Designing a minibinder against an Acinetobacter bZIP transcription factor

The chemical problem at this site is to cover exposed aromatic and aliphatic side chains on a helical surface while accommodating the acids, amides and arginine that lie among them. The target is a bZIP transcription factor from Acinetobacter, possibly just one domain of it, and the binder is a 77-residue helical miniprotein. Every structure and outcome here comes from computational prediction, and none is measured.

Target sequence: MHLKNILIGLLFVGLVGCGNPSITQEDYDNMVSEKDQQIADLEDQVTKLQEHISNLEAKTEEVNNQFQRFENENWRDVVPDADNAVEELNTEVENNPDVSY

Starting binder: SEEEAKELLEDLKEIAESGDDDDDEEAKKIKSILSSFRKAMGGKIDYKSAQMIIKALKKLLEIEEEKKKKKKKKKKQ

The predicted pose of the binder on its target:
Amino acid sequence: MHLKNILIGLLFVGLVGCGNPSITQEDYDNMVSEKDQQIADLEDQVTKLQEHISNLEAKTEEVNNQFQRFENENWRDVVPDADNAVEELNTEVENNPDVSY
Amino acid sequence: SEEEAKELLEDLKEIAESGDDDDDEEAKKIKSILSSFRKAMGGKIDYKSAQMIIKALKKLLEIEEEKKKKKKKKKKQ
């Protein structure tokens, strides 16, 4: 019985004596919170980029819809509408979403 | 591609410079050129090609309006 009590005591001393980690619980919680904020910022950037891409796709489709009219309509009637569609796409191409570095 | 769009621009320029007064024949040529170009691009026109084509067609419209103004001046005199 006495040797077992000594061994259990040495295990407790060993566990207590190892207590000086380079990272505290508070430091770990702060690191997790910072990573969570970085993830949220990245998700917001992805969403803004997806919206920009969706707008580019929609305006590209409109350009192609106007160009299809050349098959059946007088080109003089199509050019103003196709020009407007191209200008709208050009504006969206130049519209850079706010994405962080 | 950009080279194909430049060839299209040369074809449109030749139509404008030919002096062909038949609007229906001109429209057929433009339709044929655009249809062939769209087919070569896989059925859709890319952004840069669309810009170049519209710019060229707008210039062709400008040239035709100048021709009509000259004809009007001749008739009034």

The binder's second and third helices, with the loop between them, face the target from Asn64 to Val93. All substitutions are in the binder, and each is tried on the working design, meaning the best one so far.

1. In terms of predicted binding, Asp23Glu, Arg38Phe and Leu57Glu together are a large step backward. The model cannot place this binder reliably, so only the old contacts are known. Asp23 pairs with target Arg76, Arg38 pairs with target Glu71, and Leu57 rests on target Phe70, Trp75 and Val79. Losing a salt bridge or burying an acid could each be costly. The starting design stays.

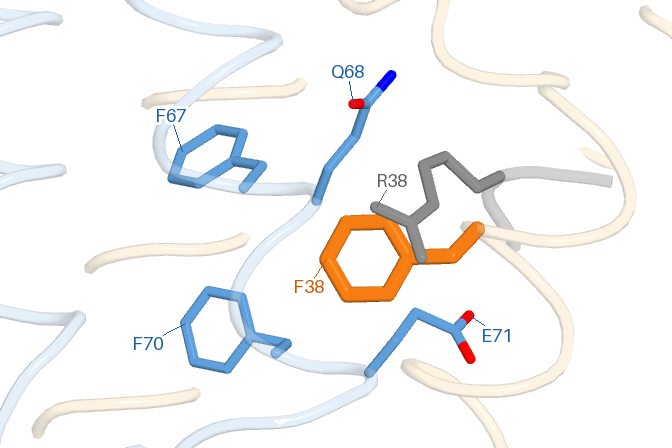
Arg38Phe near target Phe67, Gln68, Phe70 and Glu71, with the old side chain gray, the new one orange and target residues blue. In every panel, a dashed line is a polar contact in that particular model; the discussion ignores those that don't recur across predictions.

2. Tyr47Leu leaves the predicted hold on the target about as it was. Leucine keeps tyrosine's packing on target Leu89, Asn90 and Val93 but cannot hydrogen-bond to Asn90, and binder Ile45 loses its backbone hydrogen bond to target Asn64. Packing alone seems sufficient in this background. The substitution is not kept.

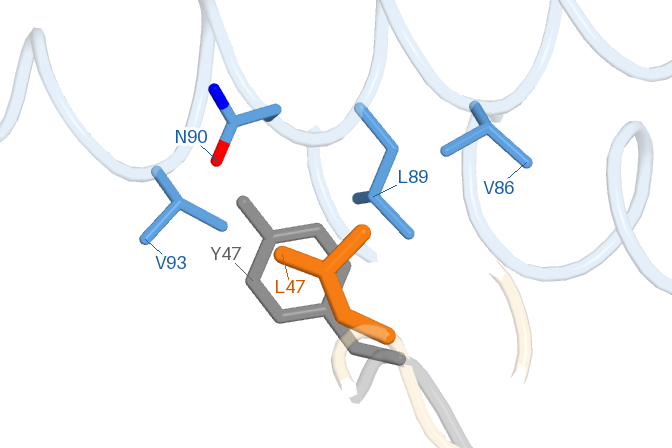
Tyr47Leu beside target Leu89, Asn90 and Val93.

3. The Ile54Met variant is predicted to be a better binder. Isoleucine touches target Phe67, Ala82 and Asp83, and methionine adds Val79 and Val86. Its longer, unbranched chain probably fills this largely hydrophobic patch more completely, outweighing a lost contact between binder Glu64 and target Trp75. This becomes the working design.

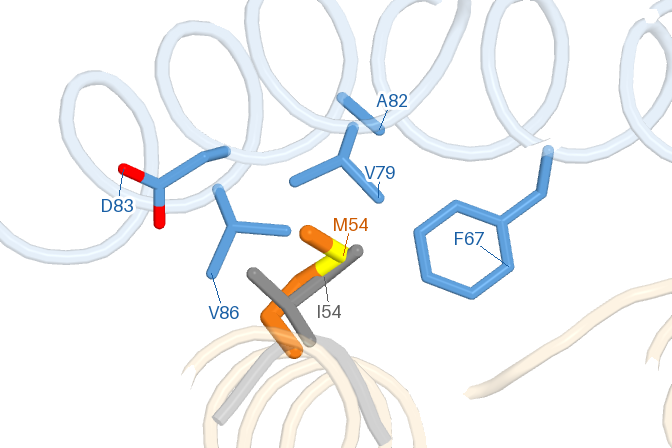
Ile54Met among target Phe67, Val79, Ala82, Asp83 and Val86.

4. Lys31Tyr is likely to be very detrimental to binding. Lysine lies against target Glu71, where a flexible, positive side chain is a natural fit. Tyrosine may be too bulky or miss the charge, but with no trustworthy modelled complex the cause stays open. Lys31 remains.

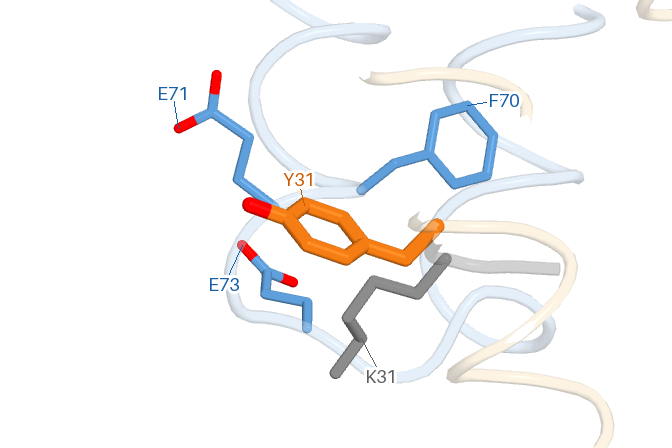
Lys31Tyr near target Phe70, Glu71 and Glu73.

5. The predicted effect of Asp21Leu, Lys44Arg and Gln51Arg is favorable. Arg44 retains lysine's contact with target Asn64 and adds a salt bridge to target Glu61. Arg51 gives up glutamine's hydrogen bond to target Asn90 and only grazes the surface, while loop position 21 makes no lasting contact before or after. More positive charge may suit this acidic target, but no single substitution can be credited. All three are carried forward.

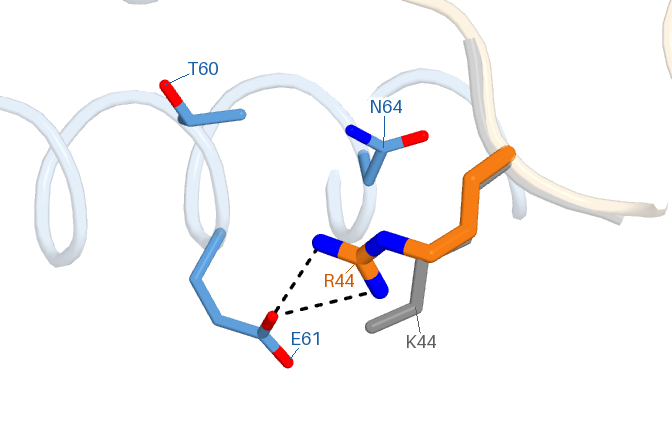
Lys44Arg beside target Thr60, Glu61 and Asn64.

6. Tyr47Leu, tried on the updated working design, is predicted to impair binding severely. As in design 2, the packing survives while the hydrogen bonds to target Asn90 and Asn64 go. Binder Arg38 also leaves target Gln68, although binder Arg51 gains contacts with target Glu87 and Asn90. These shifts do not clearly explain the different outcome, but they come with a lesson: a substitution tolerated in one background needs retesting in another. Tyr47 stays.

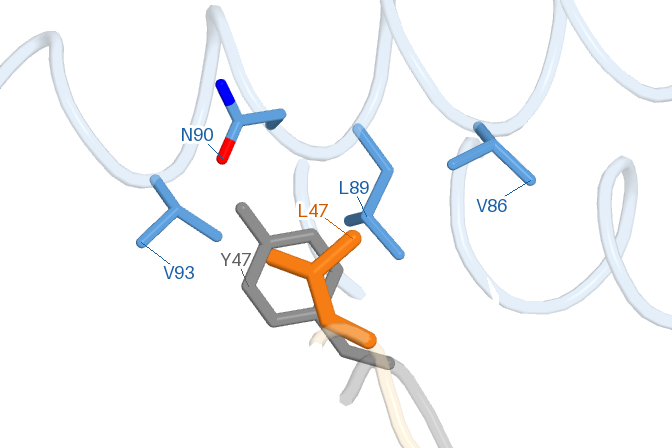
Tyr47Leu near target Val86, Leu89, Asn90 and Val93.

7. Glu26Leu, Tyr47Trp and Glu64Asn amount to neither a gain nor a loss in predicted binding. Leu26 trades a salt bridge with target Arg76 for packing on target Trp75. Trp47 still covers target Leu89 and Val93 and hydrogen-bonds to Asn90. The binder's new Asn64 holds target Arg76 by a hydrogen bond in place of a salt bridge. Gains and losses may cancel, and none of the three is kept.

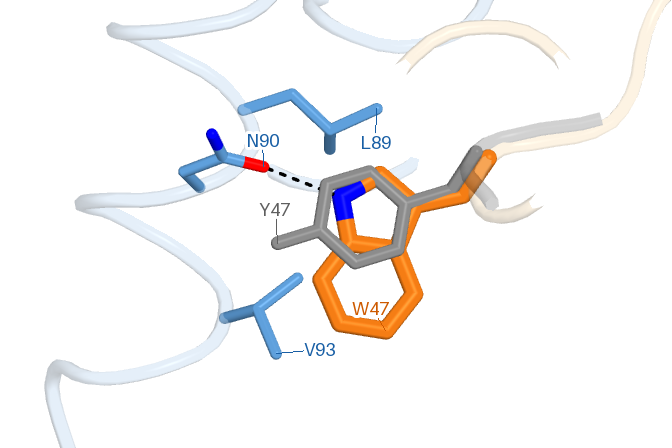
Tyr47Trp against target Leu89, Asn90 and Val93.

8. Glu26Ile tightens the predicted hold. Isoleucine also exchanges the salt bridge to target Arg76 for packing on Trp75. Binder Ile30, Leu34 and Glu64 gain contacts with target Phe70, Phe67 and Trp75 respectively, while binder Leu57 loses target Trp75 and Val79. Since other binder acids still pair with Arg76, covering the indole ring is plausibly the better use of this position. This is the new working design.

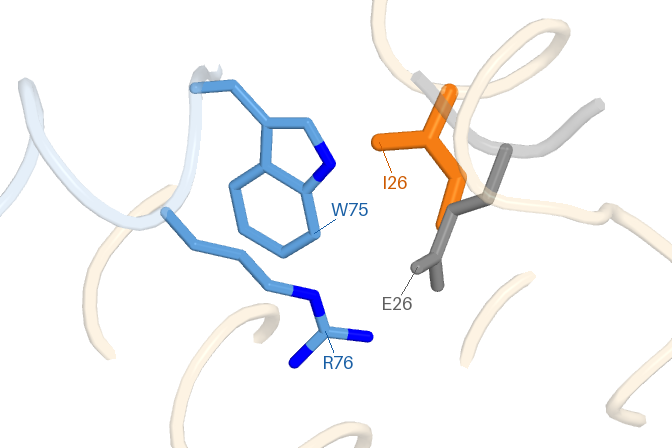
Glu26Ile beside target Trp75 and Arg76.

9. The variant with Ile30Trp, Tyr47Met and Glu64Met is modelled as a far worse binder. Trp30 touches target Phe70 but misses Trp75, where isoleucine reaches both. Both methionines keep the packing yet lose a polar bond, Met47 to target Asn90 and Met64 to target Arg76. Binder Leu34 and Ala50 also come off target Phe67. The blame cannot be divided, and the set is dropped.

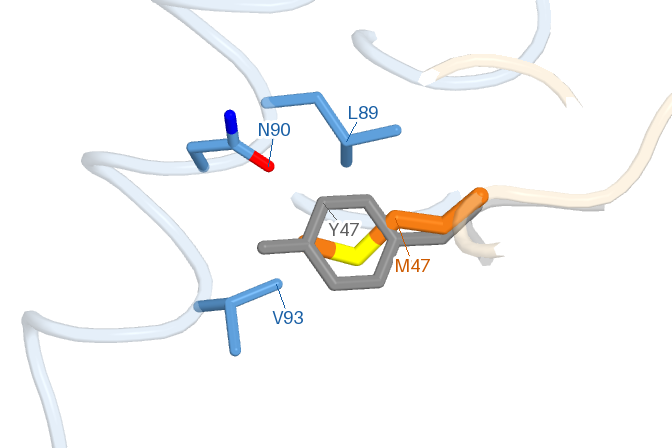
Tyr47Met against target Leu89, Asn90 and Val93.

10. Arg44Glu, Ile53Leu and Glu64Gly are expected to be strongly detrimental to binding. Arg44 by now only skims the target, and its replacement touches target Asn64 but puts an acid near target Glu61. Leu53 has less contact with target Phe67 than isoleucine does. Gly64 gives up target Trp75 and the Arg76 salt bridge, and may weaken its own helix. Any of these could contribute, and none is retained.

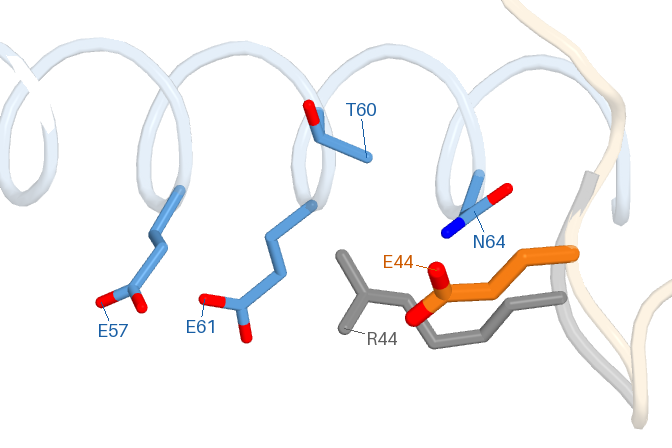
Arg44Glu near target Glu57, Thr60, Glu61 and Asn64.

11. For Lys68Glu, the computed effect on binding is neutral. Lysine has no lasting target contact, whereas glutamate forms a salt bridge with target Arg76. Binder Glu65 loses its own bridge to that arginine, so one partner seems simply to replace another. The working design is unchanged.

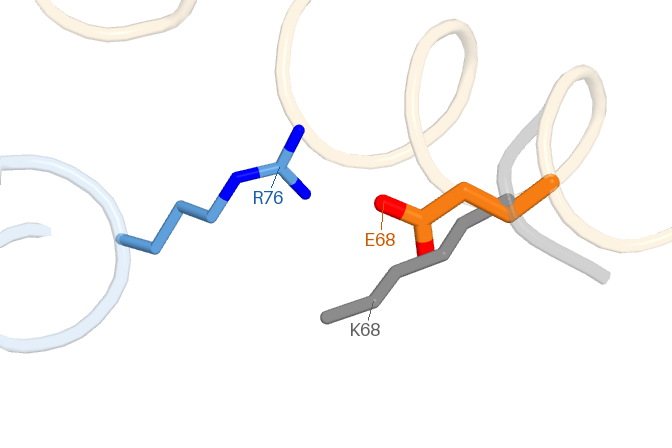
Lys68Glu beside target Arg76.

12. Asp23Thr, Arg38Leu and Arg51Lys are predicted to impair binding greatly. Thr23 loses the salt bridge to target Arg76. Leu38 loses both the bridge to target Glu71 and the hydrogen bond to the target's Phe67 backbone. Position 51 stays marginal with either base. The lost polar bonds are reasonable suspects, though packing on the target's aromatic rings also thins. The set is discarded.

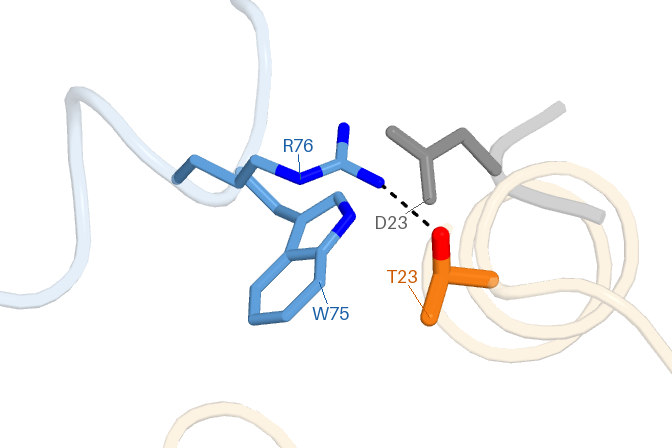
Asp23Thr near target Trp75 and Arg76.

13. Ile26Trp, Ile45Tyr and Tyr47Ala are a large step backward in predicted binding. Despite its size, Trp26 makes less contact with target Trp75 than isoleucine does. Tyr45 keeps the old contacts and adds packing on target Asn64. Ala47 reaches only target Leu89, abandoning Asn90 and Val93. Poorer coverage at both ends of the site may be responsible, and nothing is carried forward.

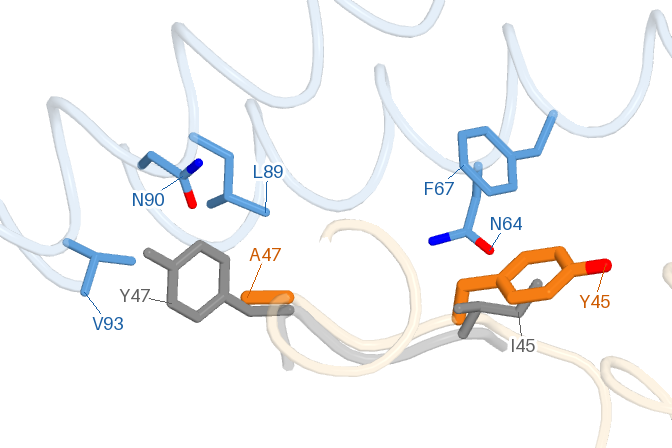
Ile45Tyr and Tyr47Ala with target Asn64, Phe67, Leu89, Asn90 and Val93.

14. Leu34Tyr loosens the predicted hold. Leucine sits against target Phe67 and Phe70, while tyrosine leaves Phe70 for the polar Gln68 and Glu71. Binder Arg38 loses its hydrogen bond to the target backbone, and binder Glu65 its salt bridge to target Arg76. The ring probably fits this spot poorly, so Leu34 stays.

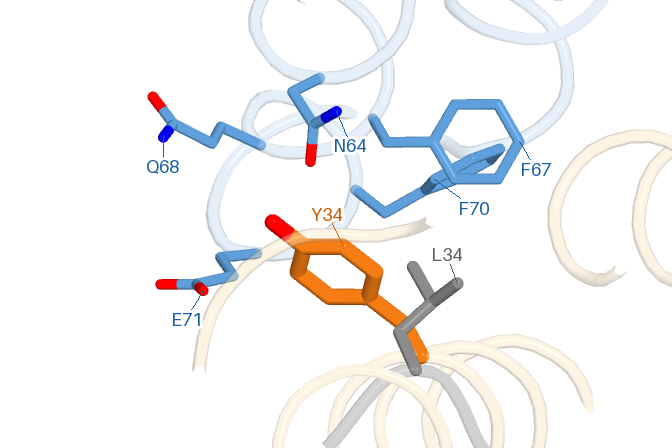
Leu34Tyr among target Phe67, Gln68, Phe70 and Glu71.

15. The Met41Gln variant is predicted to bind about as well as the working design. Neither side chain makes a persistent target contact, which probably explains why the added polarity matters little. It is not adopted.

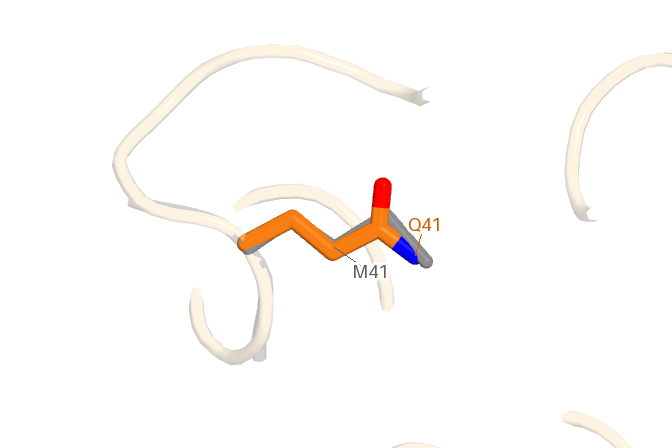
Met41Gln, with no target residue close enough to be drawn.

16. Ala27Ser is likely neutral for binding. Alanine just brushes target Trp75, and serine brushes Trp75 and Phe70. Such glancing contact apparently leaves room for a hydroxyl without rewarding it. Ala27 remains.

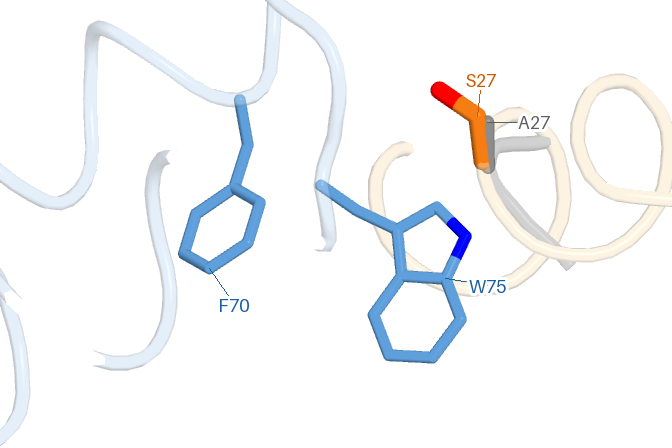
Ala27Ser near target Phe70 and Trp75.

17. Lys76Asn also has a neutral predicted effect. This position at the binder's C-terminal end has no stable contact with the target in either form, so its charge seems to matter little. Lysine stays.

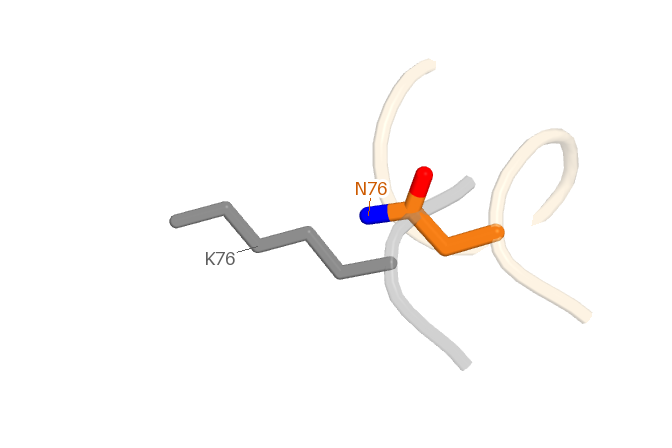
Lys76Asn, with no target residue near enough to be shown.

18. Glu64Asp does not move predicted binding appreciably. The shorter acid keeps the packing on target Trp75 and the salt bridge to Arg76, and now packs on that arginine too, while binder Glu65 loses its bridge. Either acid seems able to serve, and Glu64 is retained.

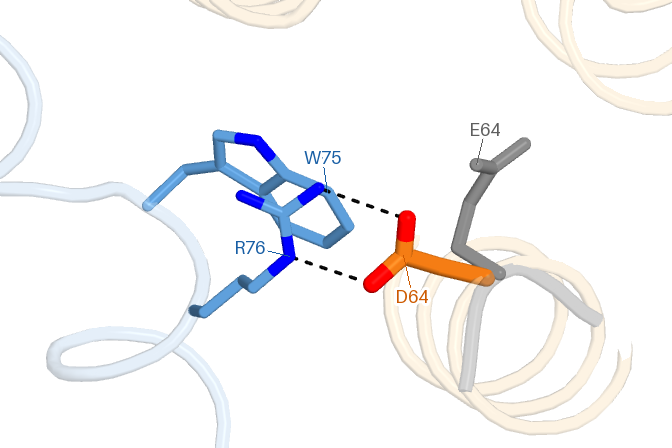
Glu64Asp beside target Trp75 and Arg76.

The best overall is design 8, which combines Asp21Leu, Glu26Ile, Lys44Arg, Gln51Arg and Ile54Met. It is predicted to bind far better than the starting design, with a confidently modelled interface.

Final binder: SEEEAKELLEDLKEIAESGDLDDDEIAKKIKSILSSFRKAMGGRIDYKSARMIMKALKKLLEIEEEKKKKKKKKKKQ

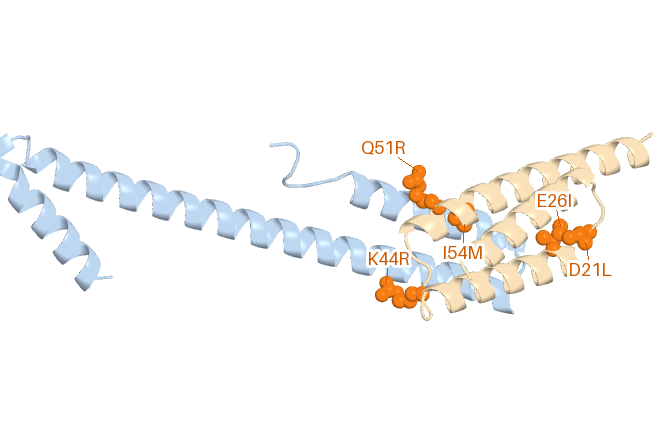
The final complex, with the target pale blue, the binder pale orange and side chains that differ from the start as orange spheres.

The predictions favor well-fitted aliphatic side chains over the target's Phe67, Phe70, Trp75 and Val79. Binder Met54 and Ile26 have the clearest support, because each improves predicted binding as a single substitution. Ile30, Leu34, Ile45, Ala50, Ile53, Leu57, Leu60 and Leu61 complete that surface of the binder. At binder position 47, the safest choice is an aromatic residue that covers target Leu89 and Val93 and hydrogen-bonds to Asn90.

Around this core, the predictions favor complementary charge: binder Lys31 and Arg38 at target Glu71, binder Lys58 at target Asp83, and binder acids at 23, 64 and 65 around target Arg76. Arginines at binder positions 44 and 51 are supported only as part of a group. Avoid tyrosine at binder positions 31 and 34, and be wary of tryptophan at 26 or 30 and of removing the charges at 23 and 38, although these last changes appear only in combinations. Offering target Arg76 another acid, or altering binder residues that scarcely reach the target, brings no predicted gain in the single substitutions tried.